The target was a Plectrovirus-related protein from Spiroplasma.

Target sequence: MDINNIINGENFFNKTYEDLNRYVVGEIAYRLEKWDDLIFQNYQKYDKFKHYRLKEIRTKTLITLKSKITFRRRRYYKINPITGKEKYIFILDKFLGIKKWQRLGNDVKERILLFLSDDKK

Starting antibody Fv, numbered sequentially along each chain: VH: QITLKESGPTLVKPTQTLTLTCSFSGFSLSDADNGVGWIRQPPGKALEWLALIDGYDRKYHTTSLKTRLTISKDTSKNQVVLTMTNMDPVDTATYYCARELMGDEDTSERADIWGQGTTVTVSS VL: ELVLTQPPSVSAAPGQKVTISCSGSSSNIGNSDVSWYQQLPGTAPKLLIYDNKKRPSGIPDRFSGSKSGTSATLGITGLQTGDEADYYCGTLDAVNYATVFGGGTELTVL

This is the structural model for those sequences.
């Protein structure tokens, strides 16, 4: 840190808050991806999901009033046995209760944080 | 304008460790929409993807070389570093770094801007 | 093991159309979207097509992509001598979070 950074003390606190927020958002994204890996390893054990097959990885951005949370997770598909058409889901998103274009309010952000604490095992 | 440039030694001996630096401008890894990947190409042969690091310091490596590869970043310097241990003559290649766009639910991630490459020869 | 297979070479005359195929196991081509890269002689690769058929800004519409079942196809119409290059398909392995490239196709314009 040089003397110019000290002279700009207001910039120090603003930068420090941004760095901490980036760390928190990054940790949330990391934990979501680890939960997605656990889902991938175990999803076929559950009747609701056992007929789905892995499709691809796609990035989700959840937008809050003050930040973006960007994370990667797996998309799955199954084939309707009657029509032959494919149906797609993100199993992680089903567990989190979020939809394709959802923006986060404070209540949704709190729900994600509760999920990451393993309250819903 | 987005640019990337690879730097490091052009000649290493077998068993040595290769360290390559990707210096970039026009984007930041503080933006989680961005990542930096490494790809190599032996002379006259196909492209081989090696590793990727994103803005949240998440790291991905090709399975066959996972134990030999380490990737890290310095966001403030706009640099990504690739380290590859136990070099062998078969690792002689041009090494590229590239900006990865991480995509969204409707678009996949892809390497949209590439550096010029740096040629590394592994020889006694 | 994820393997993408391309023909080693293709050729056609200026002004003609050529197609380049990319085939893989049903798990990777049938499941994940394909990108295509152009590598002109002595240069770095350039993104040509992503998401099977989308063109980045600056790529002319004579380059096209499609995917059917376990196969993806790059089409080039109105061939020019400047199109002589190596062409690679690529896809993301959703198990390992790793990109896989095809073996490449050398296009010669005769």
């Amino acid at each position: 840190m040089d003397i110019n950074n000290i002279i700009n003390g207001e910039n120090f606190f603003n930068k420090t808050y941004e760095d901490l927020n980036r760390y928190v958002v990054g940790e949330i994204a990391y934990r979501l991806e680890k939960w997605d890996d656990l889902i991938f390893q175990n999803y076929q054990k559950y009747d609701k999901f056992k007929h789905y097959r892995l499709k691809e990885i796609r990035t989700k951005t959840l937008i809050t009033l003050k930040s973006k949370i960007t994370f990667r997770r797996r998309r799955y598909y199954k084939i309707n046995p009657i029509t032959g058409k494919e149906k797609y889901i993100f199993i992680l998103d089903k567990f989190l209760g979020i939809k394709k274009w959802q923006r986060l309010g404070n209540d949704v952000k709190e729900r994600i944080l509760l999920f990451l604490s393993d309250d819903k095992k | 304008q987005i640019t990337l440039k690879e730097s490091g030694p052009t000649l290493v001996k077998p068993t040595q460790t290769l360290t390559l630096t990707c210096s970039f401008s026009g984007f930041s890894l503080s933006d989680a929409d961005n990542g930096v990947g490494w790809i190599r190409q032996p002379p006259g042969k196909a492209l081989e993807w090696l590793a990727l690091i994103d803005g949240y310091d998440r790291k991905y490596h090709t399975t066959s070389l996972k134990t030999r590869l380490t990737i890290s970043k310095d966001t403030s310097k706009n640099q990504v570093v690739l380290t590859m241990t136990n070099m062998d003559p078969v690792d002689t290649a041009t090494y590229y770094c590239a900006r990865e766009l991480m995509g969204d639910e409707d678009t996949s991630e892809r390497a949209d801007i590439w550096g010029q490459g740096t040629t590394v020869t592994v020889s006694s | 093991e994820l393997v993408l297979t391309q023909p080693p070479s293709v050729s056609a005359a200026p002004g003609q159309k050529v197609t380049i195929s990319c085939s893989g196991s049903s798990s990777n081509i049938g499941n994940s979207d394909v990108s295509w890269y152009q590598q002109l002689p002595g240069t770095a690769p350039k993104l040509l097509i992503y998401d099977n058929k989308k063109r980045p800004s600056g790529i002319p519409d004579r380059f096209s992509g499609s995917k059917s079942g376990t196969s993806a196809t790059l089409g080039i119409t109105g061939l020019q001598t400047g199109d002589e290059a190596d062409y690679y398909c690529g896809t993301l392995d959703a198990v390992n979070y790793a990109t896989v490239f095809g073996g490449g196709t050398e296009l010669t314009v005769l």

All structures and outcomes here were predicted, and none came from a binding measurement.

VL L92Q was predicted to leave the stability of the complex about unchanged. Leucine at this CDR-L3 position rested against target I57, and glutamine kept that contact while adding a hydrogen bond to the I57 backbone. The bond may only have repaid the cost of burying a polar group. The starting design remained the incumbent.

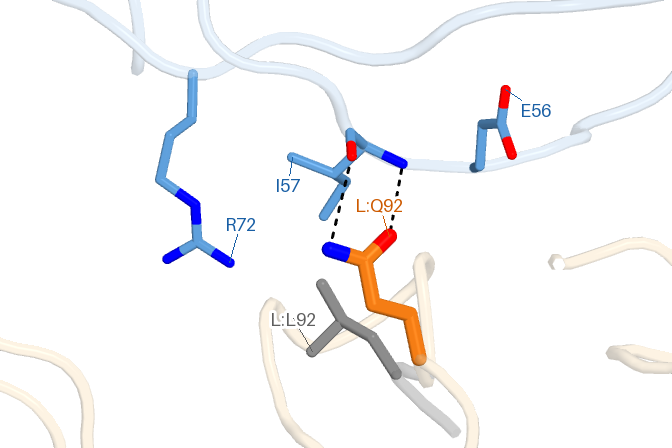
VL L92Q beside target E56, I57 and R72, with the old side chain in gray, the new one in orange and target residues in blue. Dashes in these pictures mark polar contacts in a single prediction; the text goes by what most predictions agree on, which may be fewer bonds.

VL I29A, in CDR-L1, was predicted to stabilize the complex and became the incumbent. Isoleucine had no lasting target contact, and alanine only grazed target L54. Nearby, VL N31 traded packing on target K55 for a backbone-to-backbone hydrogen bond, while VL S32 lost its bond to that residue. The benefit may therefore have come from the loop settling differently.

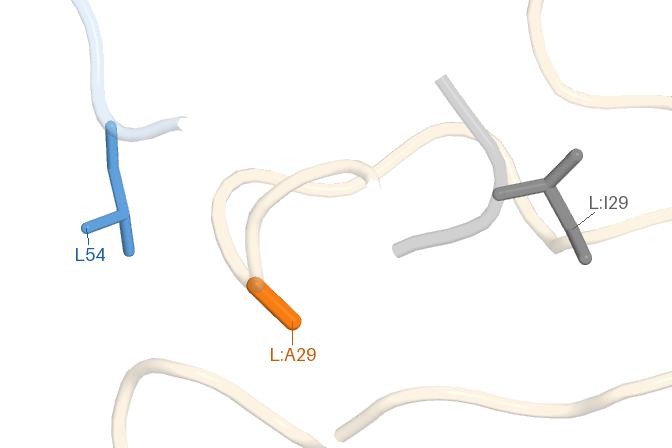
VL I29A near target L54, with the old binder laid onto the new pose.

VH E105F/VL N28L was predicted to destabilize the complex greatly. In the incumbent, VH E105 of CDR-H3 formed salt bridges with target K60 and R73 and backbone hydrogen bonds with target R58, T59 and R75, whereas VL N28 merely brushed target L54. The mutant could not be placed reliably, so its contacts were unknown. Losing an acid among basic residues was a plausible cause, although neither change was tested alone.

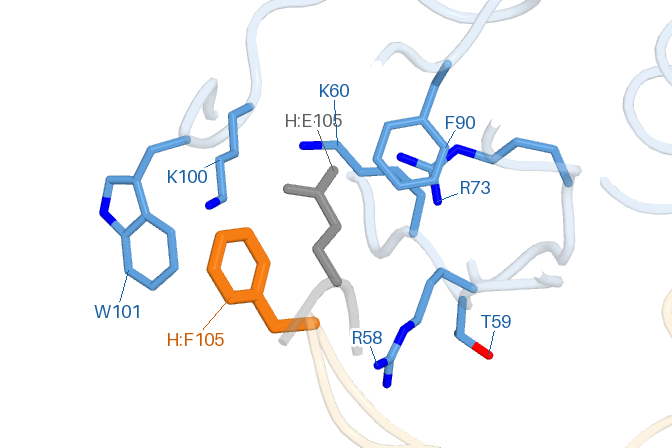
VH E105F among target R58, T59, K60, R73, F90 and K100.

VH Y56I made little difference to predicted stability and was not kept. The CDR-H2 tyrosine lay against target V25, G26, A29 and T70 and hydrogen-bonded to the backbone of target K68. Isoleucine barely reached this surface, which suggested that the ring's contacts contributed little overall.

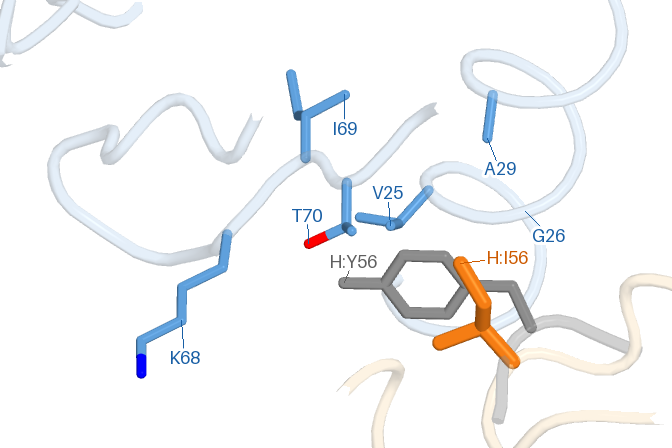
VH Y56I facing target V25, G26, A29, K68 and T70.

For VH E109W/VL Y97H, the prediction was a large destabilization. Tryptophan gave up the salt bridge from VH E109 to target R72 and found no steady partner. Histidine at VL 97 still touched target I57 but lacked the tyrosine's hydrogen bond to target D36 and its packing on R72 and R74. Both changes removed contacts with target R72, and their shares of the loss could not be separated.

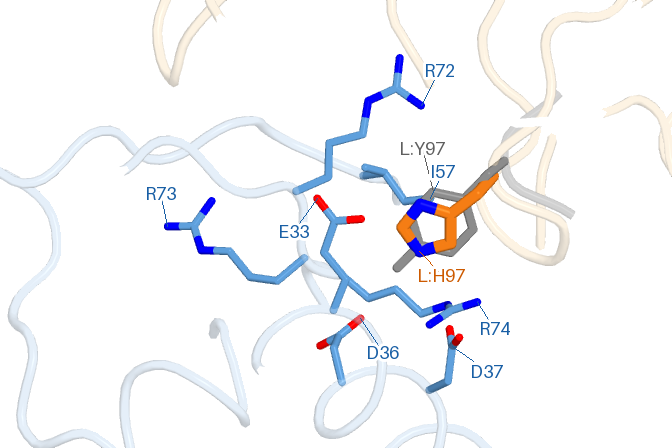
VL Y97H with target D36, I57, R72 and R74.

VH E109D/VL A94L was predicted to destabilize the complex. The shorter acid still paired with target R72, and leucine added target K55 to the alanine's contacts with L54, E56 and I57. Elsewhere, VH M102 lost its backbone hydrogen bond to target T59, and VH Y60 stopped packing on target R72. Either change might have shifted the fit.

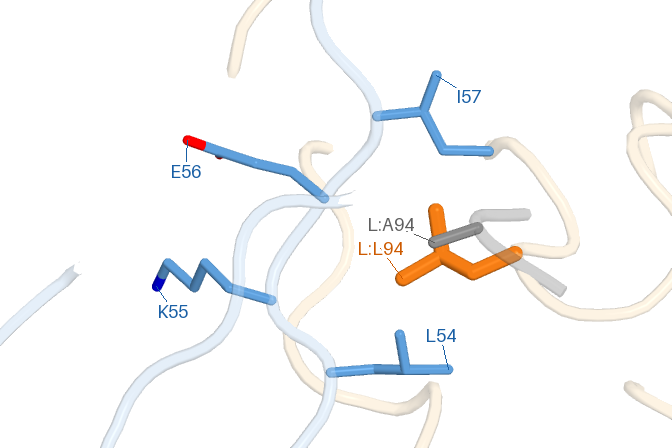
VL A94L against target L54, K55, E56 and I57.

With VH D106E, predicted stability stayed about level, and the incumbent stood. Glutamate preserved the backbone hydrogen bond to target R58 but lost the aspartate's salt bridge to target K100 and its contact with W101. Those side-chain interactions of CDR-H3 thus appeared dispensable.

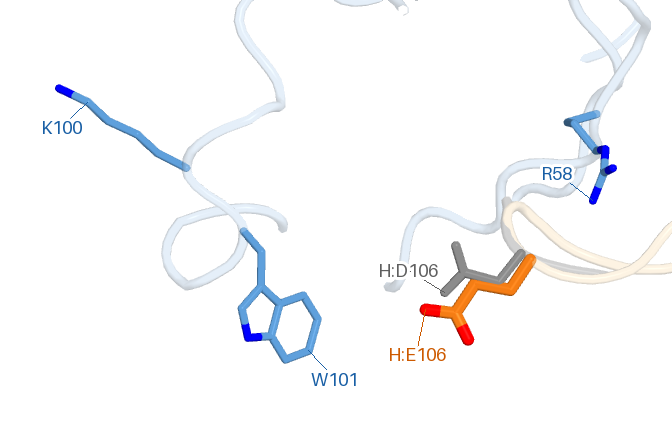
VH D106E near target R58, K100 and W101.

The CDR-L1 mutant VL S32Y was predicted to destabilize the complex. Serine lightly touched target K55, E56 and I57, while tyrosine only skimmed K55. Neighboring VL N31 gained packing on target K55 and Y77 but lost the backbone-to-backbone bond that had appeared with VL I29A. The bulky ring may have disturbed that loop arrangement.

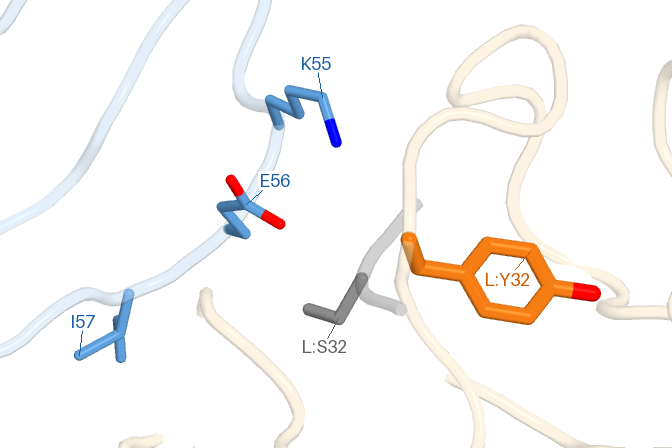
VL S32Y alongside target K55, E56 and I57.

VH R58Y, in CDR-H2, came out as destabilizing in the prediction. Arginine made a salt bridge with target E33 and a hydrogen bond to the backbone of target T70. Tyrosine instead lay on target G26, A29 and Y30, bonding to the backbones of G26 and Y30. These helix contacts apparently did not make up for the lost charge pair and strand contact.

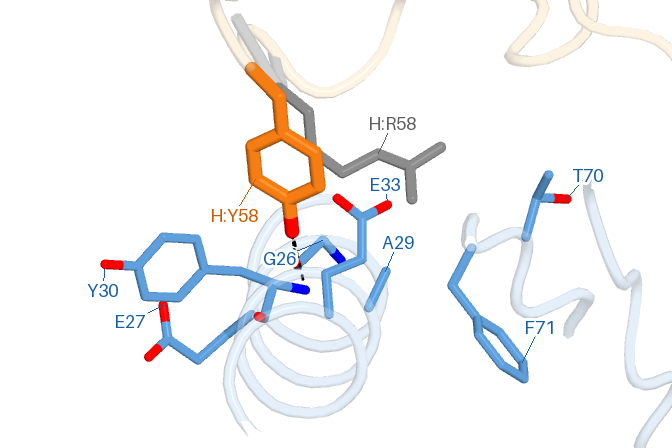
VH R58Y with target G26, A29, Y30, E33 and T70.

VL Y97R was predicted to stabilize the complex and was carried forward. Tyrosine had hydrogen-bonded to target D36 and packed on I57, R72 and R74. Arginine retained the I57 contact, formed salt bridges with target E33, D36 and D37, and bonded to the backbones of E33 and R72. Pairing with this acidic helix face probably outweighed the nearby positive charges of target R72 and R74.

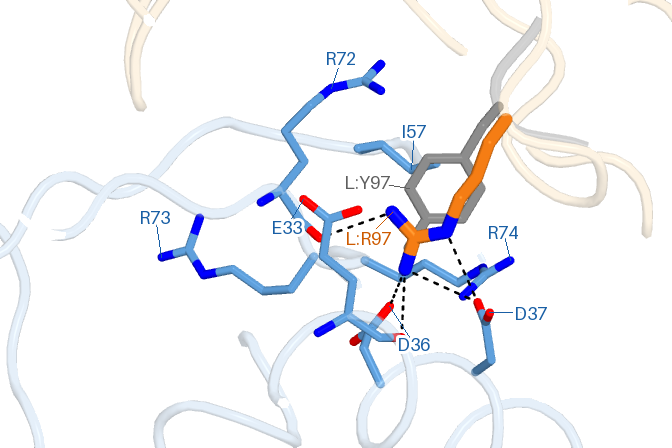
VL Y97R among target E33, D36, D37, I57, R72 and R74.

Against the new incumbent, VH D106P/VL L92F was predicted to destabilize the complex severely. Proline lost the salt bridge to target K100 and scarcely met target R58, while phenylalanine packed on target I57 as leucine had. VH D106E had shed the same bridge without penalty, so a constrained CDR-H3 backbone or crowding by the ring seemed likelier causes. The pair did not distinguish between them.

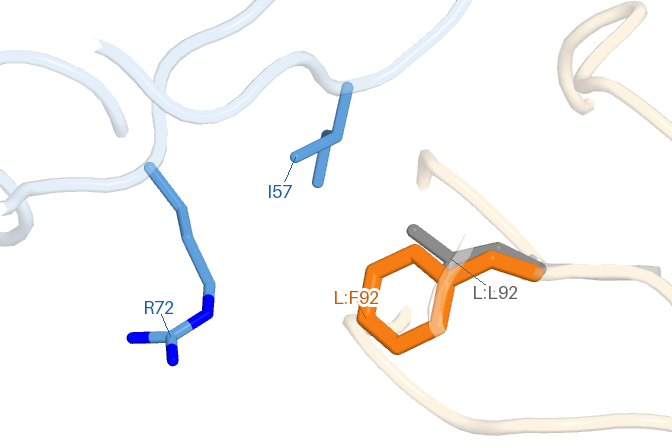
VL L92F next to target I57 and R72.

VL A94N was predicted to be roughly neutral and was not retained. Asparagine kept the alanine's packing on target L54, E56 and I57 and its backbone bond to target R74, and added a hydrogen bond to the I57 backbone. Losses elsewhere, including the salt bridge from VH D33 to target K68, may have offset any gain.

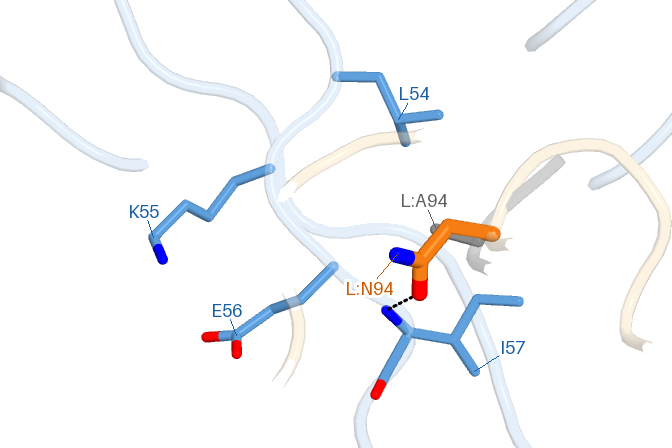
VL A94N beside target L54, K55, E56 and I57.

VH D104N/VL L92Q was predicted to stabilize the complex and took over as the incumbent. Aspartate at VH 104 had only grazed target R58 and T59, whereas asparagine packed against target W101. Glutamine again added a bond to the backbone of target I57, and hydrogen bonds returned between VH D106 and target R58 and between VL S32 and target K55. VL L92Q alone had been neutral, but in an earlier background, so the gain could have come from either change or both.

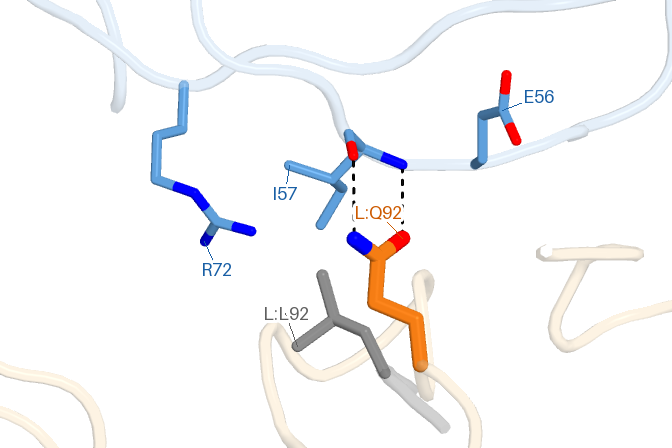
VL L92Q with target E56, I57 and R72.

A less stable complex was predicted for VL N31D/R97F. Aspartate kept the backbone bonds to target K55 and added a salt bridge to it. Phenylalanine packed on target I57, R72 and R74 but gave up the arginine's salt bridges to E33, D36 and D37. That loss fitted the earlier advantage of arginine over tyrosine, although an effect of VL N31D could not be excluded.

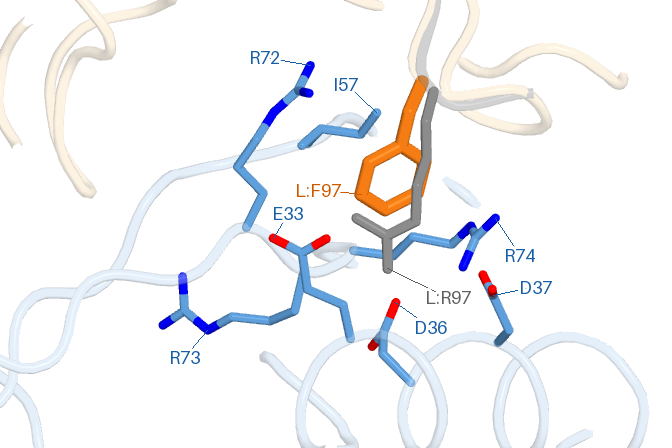
VL R97F facing target E33, D36, D37, I57, R72 and R74.

VH S108P/VL R97K was predicted to destabilize the complex. Proline packed on target R58, which serine had hardly touched. Lysine kept the salt bridge to target D37 but lost those to E33 and D36, along with the hydrogen bonds to the target backbone. Arginine's broader, forked group may have mattered beyond its charge, though the proline could also have contributed.

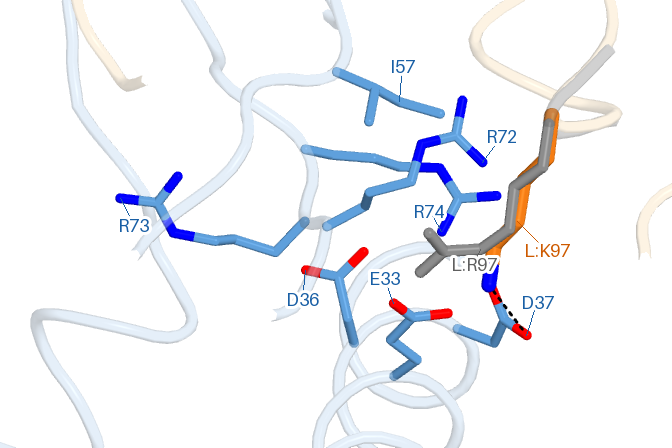
VL R97K near target E33, D36, D37, I57, R72 and R74.

The best design overall combined VH D104N with VL I29A/L92Q/Y97R. It was predicted to form a far more stable complex than the starting design, and its interface was modelled with moderate confidence.

Final sequence: VH: QITLKESGPTLVKPTQTLTLTCSFSGFSLSDADNGVGWIRQPPGKALEWLALIDGYDRKYHTTSLKTRLTISKDTSKNQVVLTMTNMDPVDTATYYCARELMGNEDTSERADIWGQGTTVTVSS VL: ELVLTQPPSVSAAPGQKVTISCSGSSSNAGNSDVSWYQQLPGTAPKLLIYDNKKRPSGIPDRFSGSKSGTSATLGITGLQTGDEADYYCGTQDAVNRATVFGGGTELTVL

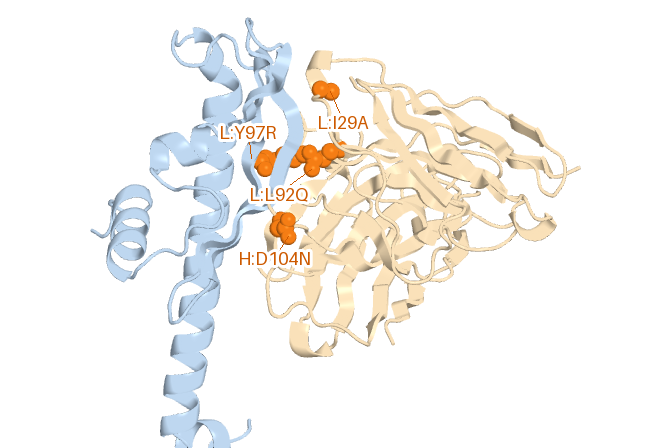
The whole final complex, with the target in pale blue, the binder in pale orange and side chains that differ from the start as orange spheres.

Taken together, the predictions favored a binder that matched both charged surfaces of this target. The acidic helix bearing target E33, D36 and D37 was best served by arginine at VL 97 and VH 58, each of which outranked tyrosine in a single change. The basic strands were met by glutamate at VH 105, for target K60 and R73, and at VH 109, for target R72, although the evidence for both came from paired changes. Along target L54 to I57, the preferred arrangement had small residues at VL 29 and VL 32, backbone hydrogen bonding from VL N31, and glutamine at VL 92 when accompanied by asparagine at VH 104.

Isoleucine at VH 56, glutamate at VH 106 and asparagine at VL 94 were tolerated without benefit. The predictions disfavored tyrosine at VL 32, mutants that exchanged the main charged residues for aromatic ones, and the combinations that placed proline in CDR-H3 or larger hydrophobic side chains at VL 92 or VL 94.